Scientist: The target is a prophage protein from Clostridium, or possibly one domain of it. The site spans helices, a strand and a loop, and the binder is an antibody Fv.

Target sequence: MLKTNKNITIIGESIVNNVQVVYMQATIKTDGTNNASISKNITNQELYNKNRTEVRADMEAFEEEVYKVEDELMGGTVNE

Starting binder: VH: EVQLVQSGAEVKKPGASVKVSCKASGYTFTFSAIHWVRQAPGQGLEWIGGILVRFGSTKYRQKFQGRVTMTADTSTSTVYMELSSLRSEDTAVYYCARENGGGFSGSLFTGFGVWGQGTLVTVSS VL: DVQVTQSPSSLSASVGDRVTITCRSSQSAYDGNDFLLLSWYLHKPGKAPQLLIYEADLRASGVPDRFSGSGSGTDFTLTISSLQPEDFATYYCMQGASFPPTFGQGTKVEIK

Predicted starting complex, target first:
């Protein structure tokens, strides 16, 4: 018997002056039974601290993108 | 402006339940986690638990497991905390709070940037 | 659970004084992704707590420059460079790196 599982991985980066400041990854399970798994890692602490508004906005935008992808997998039911 | 507005004060007897509401406005309700924190008289702040509104998934401090339930109603942008089997030591001001910076990840407790006004729950005979 | 201990538990000060409050977490406040999840709150009776500092040293929006945070790992400091009348309150730190999020016991700053 064949059993399969399908996941979607989304990679995001917050970039300031062509330097990665935060690396982000999301995993979305296509069965809809678990929360999207989202991780964020600071890769340049100094630029993070100096550019907190821009970088935090990027992190928020990444999470919003993840949620939109998750909604589309649910057959677009949240488009209404 | 982001606001959290809580239901009014409650007086309960031991063994009863209380359900406190927290109505959110000024942001996309489903993009944030809402947390509950209490302060008993003469005590410090104590985190009770939180809910990721989008999924309805919850995490509770172990001492409240089995007695607390947190839910969200997206149609009214309202989170509820129900605490059952009340005891006199549950007398406290209960606050709801939103994670700072949108609070998108349940693994990030960066801080609680917006708070409700508090709800006094008094448990007495 | 992580233990979070503040020092002192209370202090008396005058307007204009420099005030320093320390916070020690029994485990590092770095999470597994290099975020430093230590925050500071001001709390007055009858009012909601107010976020002052997040990520150890970042002031929340609208918080005056006289408030500053410092520290890393397990040891943290909140400094009020020149105490104002509205700063008499109880201050709490909170670690968010290890579940559950944990507040310190509080530091009451009283008028002398």
């Amino acid at each position: 018997m064949l059993k399969t599982n399908k996941n979607i991985t989304i990679i995001g980066e917050s970039i300031v002056n062509n330097v990665q400041v935060v690396y982000m990854q999301a995993t979305i399970k296509t069965d809809g039974t678990n929360n999207a798994s989202i991780s964020k890692n600071i890769t340049n602490q100094e630029l993070y601290n100096k550019n907190r508004t821009e970088v935090r906005a990027d992190m928020e935008a990444f999470e919003e993108e993840v949620y939109k992808v998750e909604d589309e997998l649910m057959g677009g039911t949240v488009n209404e | 402006e982001v606001q959290l507005v809580q239901s009014g004060a409650e007086v309960k007897k031991p063994g009863a339940s209380v359900k406190v509401s927290c109505k959110a406005s000024g942001y996309t309700f489903t993009f944030s986690a809402i947390h509950w924190v209490r302060q008993a008289p003469g005590q410090g702040l104590e985190w009770i638990g939180g809910i990721l509104v989008r999924f309805g998934s919850t995490k509770y401090r172990q001492k409240f497991q089995g007695r607390v339930t947190m839910t969200a109603d997206t149609s009214t942008s309202t989170v509820y905390m129900e605490l059952s089997s009340l005891r006199s030591e549950d007398t406290a001001v209960y606050y709801c709070a939103r994670e700072n910076g949108g609070g998108f990840s349940g693994s990030l407790f960066t801080g609680f940037g917006v708070w409700g006004q508090g709800t006094l729950v008094t448990v007495s005979s | 659970d992580v233990q979070v201990t503040q020092s002192p538990s209370s202090l008396s000060a005058s307007v204009g004084d420099r005030v320093t409050i320390t916070c020690r977490s029994s485990q590092s406040a770095y999470d597994g992704n290099d975020f430093l999840l230590l925050s500071w709150y001001l709390h007055k009776p009858g009012k909601a707590p107010q976020l002052l500092i997040y990520e150890a040293d970042l002031r929340a929006s609208g918080v005056p420059d006289r408030f500053s945070g410092s520290g890393s790992g397990t040891d943290f400091t909140l400094t009020i460079s020149s105490l104002q009348p509205e700063d008499f309150a109880t201050y709490y730190c909170m670690q968010g790196a290890s579940f559950p999020p944990t507040f310190g016991q509080g530091t009451k700053v009283e008028i002398k």

Colleague: Every structure and binding outcome here is computed, not measured. H: and L: mark the binder's heavy and light chains, each numbered sequentially, and unprefixed residues are the target's.

Scientist: The starting design has no reliable pose to read contacts from. Is binding better after H:phenylalanine 31 to histidine, in CDR-H1, or not?

Colleague: Better, yes, as predicted, so this candidate becomes the incumbent, the design to build on and compare against. Histidine rests against Tyr67 and hydrogen-bonds to Glu64. A polar ring probably suits these aromatic and acidic neighbours.

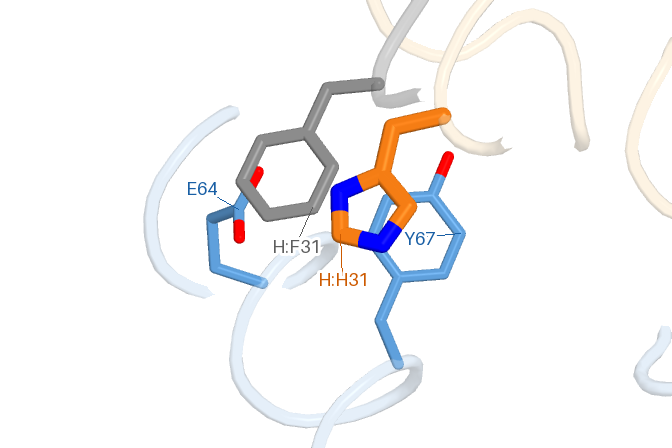
H:phenylalanine 31 to histidine beside Glu64 and Tyr67, with the old side chain gray, the new one orange and target residues blue. Throughout, dashed lines are the polar contacts of just the one model drawn; the text counts only contacts that most of the models share.

Scientist: In CDR-H3, H:Ser105 only grazes Ile38. Does H:serine 105 to tryptophan disrupt association with the target?

Colleague: No, predicted association is promoted, and the substitution stays. Tryptophan makes no lasting target contact, but the pose shifts: H:Leu52 meets Asn35, H:Phe55 meets Gly32 and Thr33, and H:Arg54 leaves Tyr67. The benefit may be indirect, through loop shape.

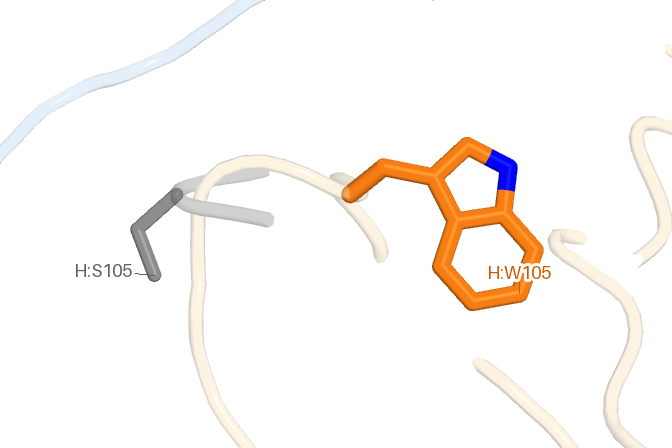
H:serine 105 to tryptophan, with the old binder overlaid on the new pose and no target residue near enough to draw.

Scientist: H:His31 now lies against Tyr67 and makes a backbone hydrogen bond to it. Is H:histidine 31 to asparagine expected to enhance or reduce affinity?

Colleague: Expected to reduce it, so histidine remains. Asparagine keeps both contacts, but the packing just gained at Gly32, Thr33 and Asn35 disappears. Histidine may position the neighbouring binder loop better.

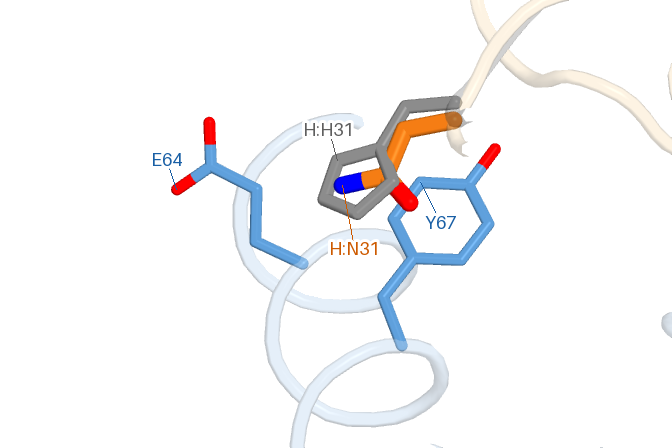
H:histidine 31 to asparagine, near Glu64 and Tyr67.

Scientist: In CDR-L1, L:Asp34 just brushes Ile42 and Gln45. Is binding better after L:aspartate 34 to glycine, or not?

Colleague: Far better in the prediction, and this becomes the incumbent. The glycine backbone hydrogen-bonds to Gln45. Elsewhere, the H:Gly103 backbone bonds to Glu63, and H:Arg54 returns to Tyr67. Glycine's flexibility and lack of a side chain probably let the loop settle closer.

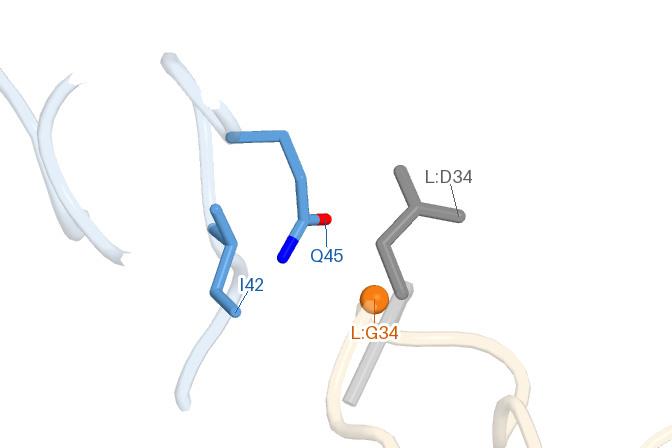
L:aspartate 34 to glycine, beside Ile42 and Gln45.

Scientist: In CDR-H2, H:Phe55 contacts Asn34, Asn35, Glu70 and Met74, with a backbone hydrogen bond to Asn35. Does H:phenylalanine 55 to tyrosine disrupt association?

Colleague: No, modelled association is essentially unaffected, and the incumbent stands. Tyrosine hydrogen-bonds to Glu70 but gives up Asn34, Met74 and the backbone bond. The gains and losses may cancel.

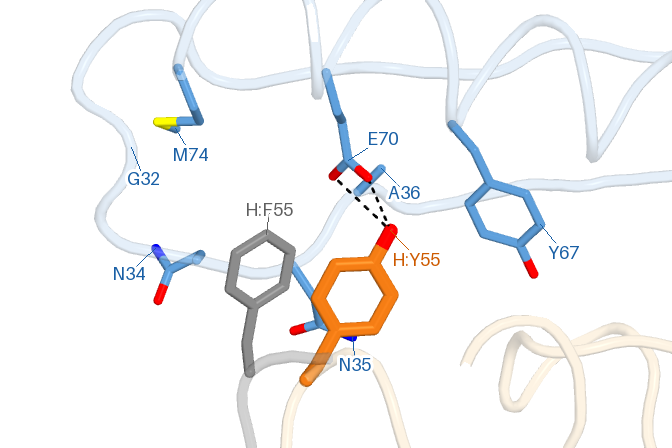
H:phenylalanine 55 to tyrosine, with Asn34, Asn35, Glu70 and Met74.

Scientist: H:Thr30 scarcely reaches Tyr67. Is H:threonine 30 to tyrosine expected to be affinity-enhancing or affinity-reducing?

Colleague: Expected to be reducing. Tyrosine reaches Thr77, outside the main site, while H:His31 loses its bond to Glu64, H:Gly103 loses its bond to Glu63, and H:Arg54 leaves Tyr67. The extra bulk seems to disturb more useful contacts.

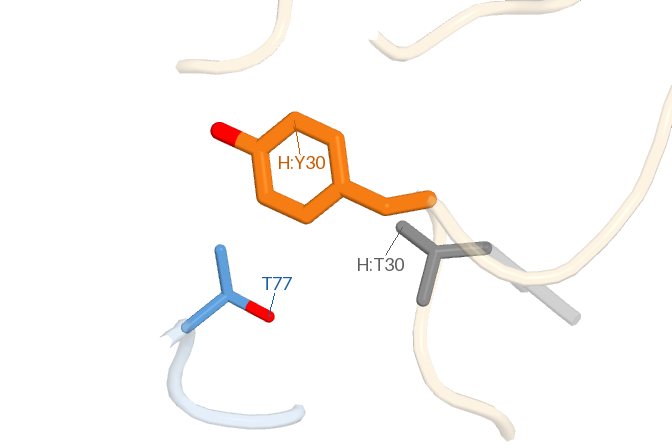
H:threonine 30 to tyrosine, beside Thr77.

Scientist: L:Asn33 lies along Lys40 and Asn41, hydrogen-bonds to the Lys40 backbone, and pairs backbone to backbone with Ile42. Is binding better after L:asparagine 33 to tryptophan, or not?

Colleague: It's predicted to be worse. Tryptophan keeps the packing and pairing and adds Ser39, but loses the Lys40 bond. Light-chain contacts with Gln45, Arg52 and Arg56 also thin out. This strand probably suits a small amide that can bond to its backbone.

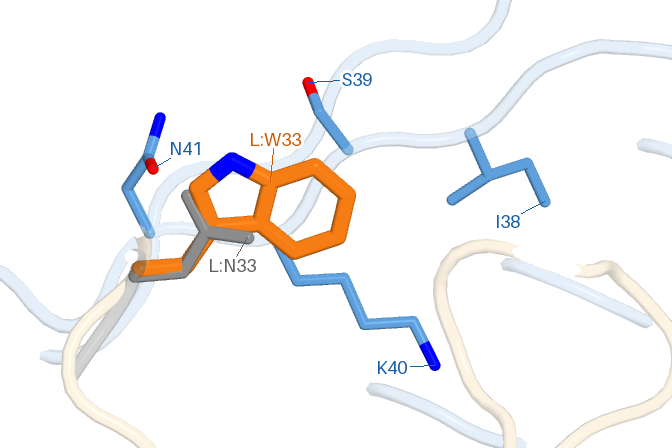
L:asparagine 33 to tryptophan, along Ile38, Ser39, Lys40 and Asn41.

Scientist: H:Arg54 leans on Tyr67 and forms salt bridges with Glu70 and Asp71. Does H:arginine 54 to tyrosine disrupt association?

Colleague: No, computed association is about the same, and arginine stays. Tyrosine sits against Tyr67 and Glu70 and hydrogen-bonds to the side chain and backbone of Asp71, which may compensate for the salt bridges.

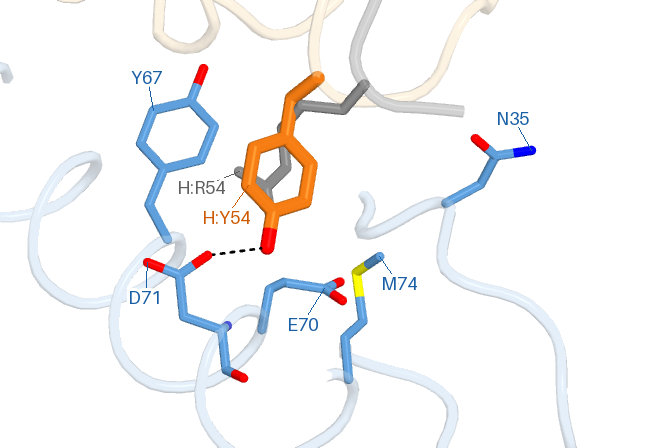
H:arginine 54 to tyrosine, facing Tyr67, Glu70 and Asp71.

Scientist: L:Phe35 nestles among Lys40, Ile42, Tyr48 and Met59. Should L:phenylalanine 35 to leucine enhance or reduce affinity?

Colleague: It's expected to reduce it. Leucine keeps only Ile42 and Tyr48, and nearby L:Asn33 loses its bond to Lys40. The smaller side chain probably cannot span this largely hydrophobic patch between strand and helices.

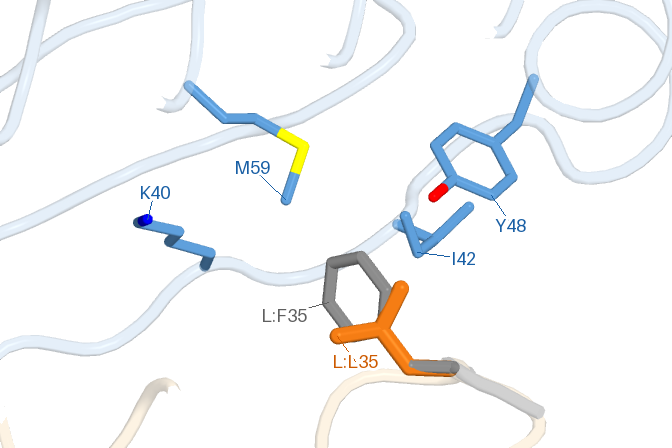
L:phenylalanine 35 to leucine, among Lys40, Ile42, Tyr48 and Met59.

Scientist: In CDR-H3, H:Ser107 hydrogen-bonds to Glu63. Is binding better after H:serine 107 to phenylalanine, or not?

Colleague: Not better. This candidate is predicted to be far worse. Phenylalanine finds no stable contact, the pose moves, and contacts with Glu64 and Asn35 are lost. The ring cannot replace the hydroxyl's bond to the carboxylate and is probably too bulky here.

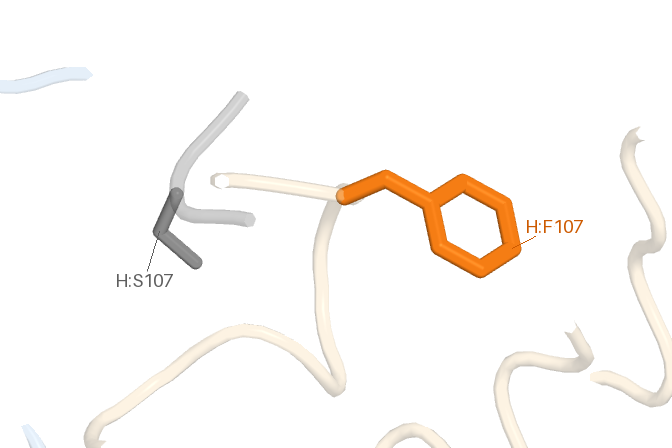
H:serine 107 to phenylalanine, with the old binder overlaid on the new pose and no target residue near enough to draw.

Scientist: In the same loop, H:Phe104 touches Asn35, Ala36, Ile38, Glu63, Val66 and Tyr67. Does H:phenylalanine 104 to isoleucine disrupt association?

Colleague: Yes, predicted association is weakened. Isoleucine picks up Ser37 but loses Asn35 and Glu63, while H:His31 trades its bonds to Glu64 and Tyr67 for one to Asp71. A branched side chain seems to fill this space less well than a flat ring.

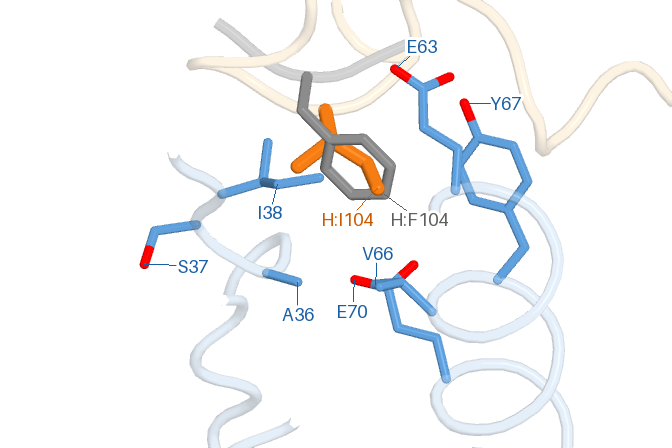
H:phenylalanine 104 to isoleucine, with Ala36, Ser37, Ile38, Glu63, Val66 and Tyr67.

Scientist: Starting from those same phenylalanine contacts, is H:phenylalanine 104 to tryptophan expected to be affinity-enhancing or affinity-reducing?

Colleague: Expected to be reducing. Tryptophan touches the same residues, but H:Gly103 loses its bond to Glu63, H:His31 swaps Glu64 for Asp71, and H:Arg54 leaves Tyr67. The larger ring may fit only by displacing its neighbours.

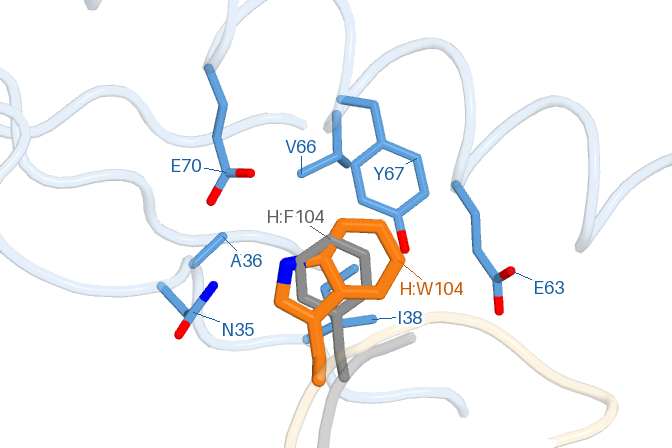
H:phenylalanine 104 to tryptophan, with Asn35, Ala36, Ile38, Glu63, Val66 and Tyr67.

Scientist: H:Phe55 still contacts Asn34, Asn35, Glu70 and Met74. Is binding better after H:phenylalanine 55 to threonine, or not?

Colleague: Not better; predicted binding is roughly unchanged, so the incumbent holds. Threonine touches only Asn34, and the contacts don't explain why that costs so little. Taken with the tyrosine candidate, it suggests a tolerant position.

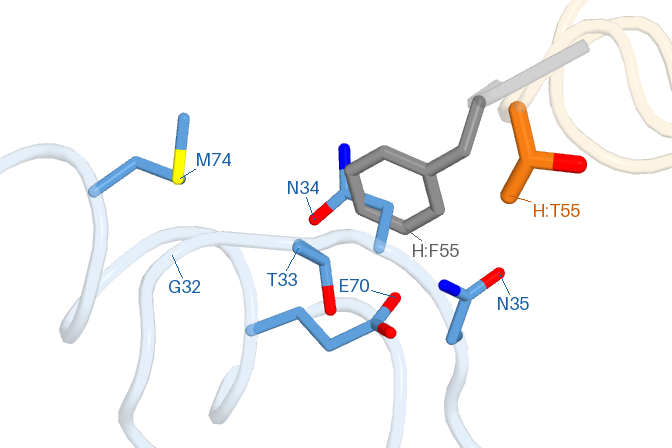
H:phenylalanine 55 to threonine, near Asn34, Asn35, Glu70 and Met74.

Scientist: In CDR-L2, L:Asp57 forms a salt bridge with Arg52. Does L:aspartate 57 to tyrosine disrupt association?

Colleague: Yes, modelled association is weaker. Tyrosine lies against Arg52 but cannot pair with its charge. No other contact changes, so the lost salt bridge is the likely cause.

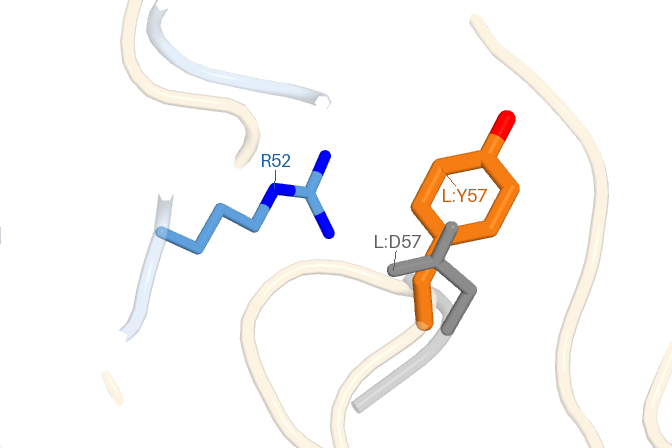
L:aspartate 57 to tyrosine, beside Arg52.

Scientist: H:Arg54 still has Tyr67 and its salt bridges with Glu70 and Asp71. Is H:arginine 54 to glycine expected to enhance or reduce affinity?

Colleague: Expected to reduce it. Glycine holds no persistent contact, though H:His31 picks up Asp71. Since tyrosine is tolerated, a side chain that reaches and bonds to this helix probably matters more than positive charge.

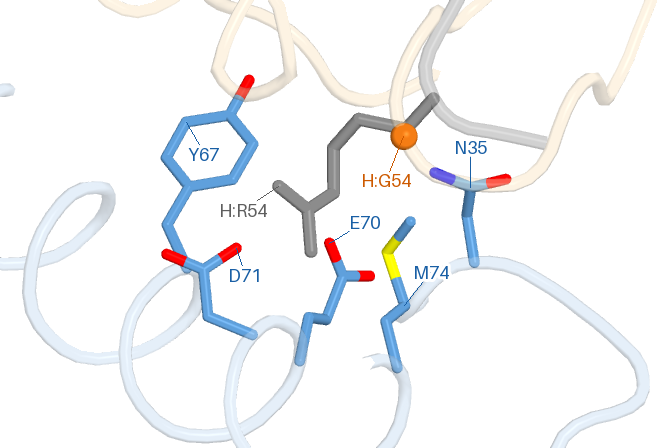
H:arginine 54 to glycine, facing Tyr67, Glu70 and Asp71.

Scientist: Which candidate ranks best overall?

Colleague: The one combining H:phenylalanine 31 to histidine, H:serine 105 to tryptophan and L:aspartate 34 to glycine. It is predicted to bind far better than the start, with moderate confidence in the modelled interface.

Its sequence: VH: EVQLVQSGAEVKKPGASVKVSCKASGYTFTHSAIHWVRQAPGQGLEWIGGILVRFGSTKYRQKFQGRVTMTADTSTSTVYMELSSLRSEDTAVYYCARENGGGFWGSLFTGFGVWGQGTLVTVSS VL: DVQVTQSPSSLSASVGDRVTITCRSSQSAYDGNGFLLLSWYLHKPGKAPQLLIYEADLRASGVPDRFSGSGSGTDFTLTISSLQPEDFATYYCMQGASFPPTFGQGTKVEIK

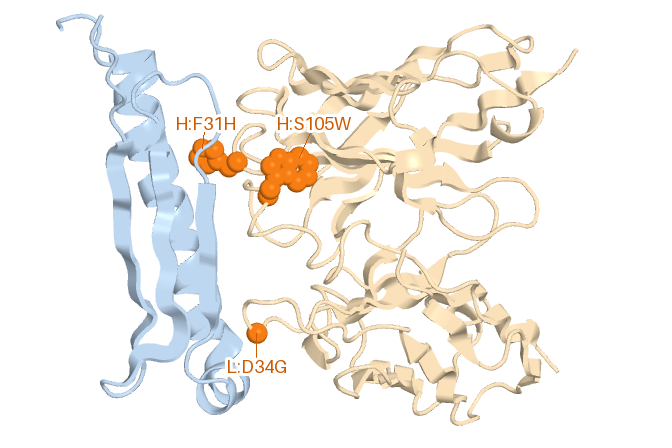
The whole final complex, with the target pale blue, the binder pale orange and side chains that differ from the start as orange spheres.

Scientist: What does this target want from a binder?

Colleague: The predictions favor phenylalanine at H:104 and L:35, where the target's strand meets its helices. Along the acidic helix from Glu63 to Asp71, they favor histidine at H:31, a small hydrogen-bond donor at H:107, and a long, polar-tipped side chain at H:54. In the light chain they favor asparagine at L:33 against the strand, glycine at L:34, and an acid at L:57 facing Arg52. L:Glu55 also pairs with Arg52 and Arg56, though no candidate tests it. Tryptophan at H:105 appears to help indirectly, and H:55 tolerates change.

They disfavor bulky rings at H:30, L:33 and especially H:107, a larger or smaller replacement at H:104, a smaller side chain at L:35, removing the side chain at H:54, and losing the charge at L:57.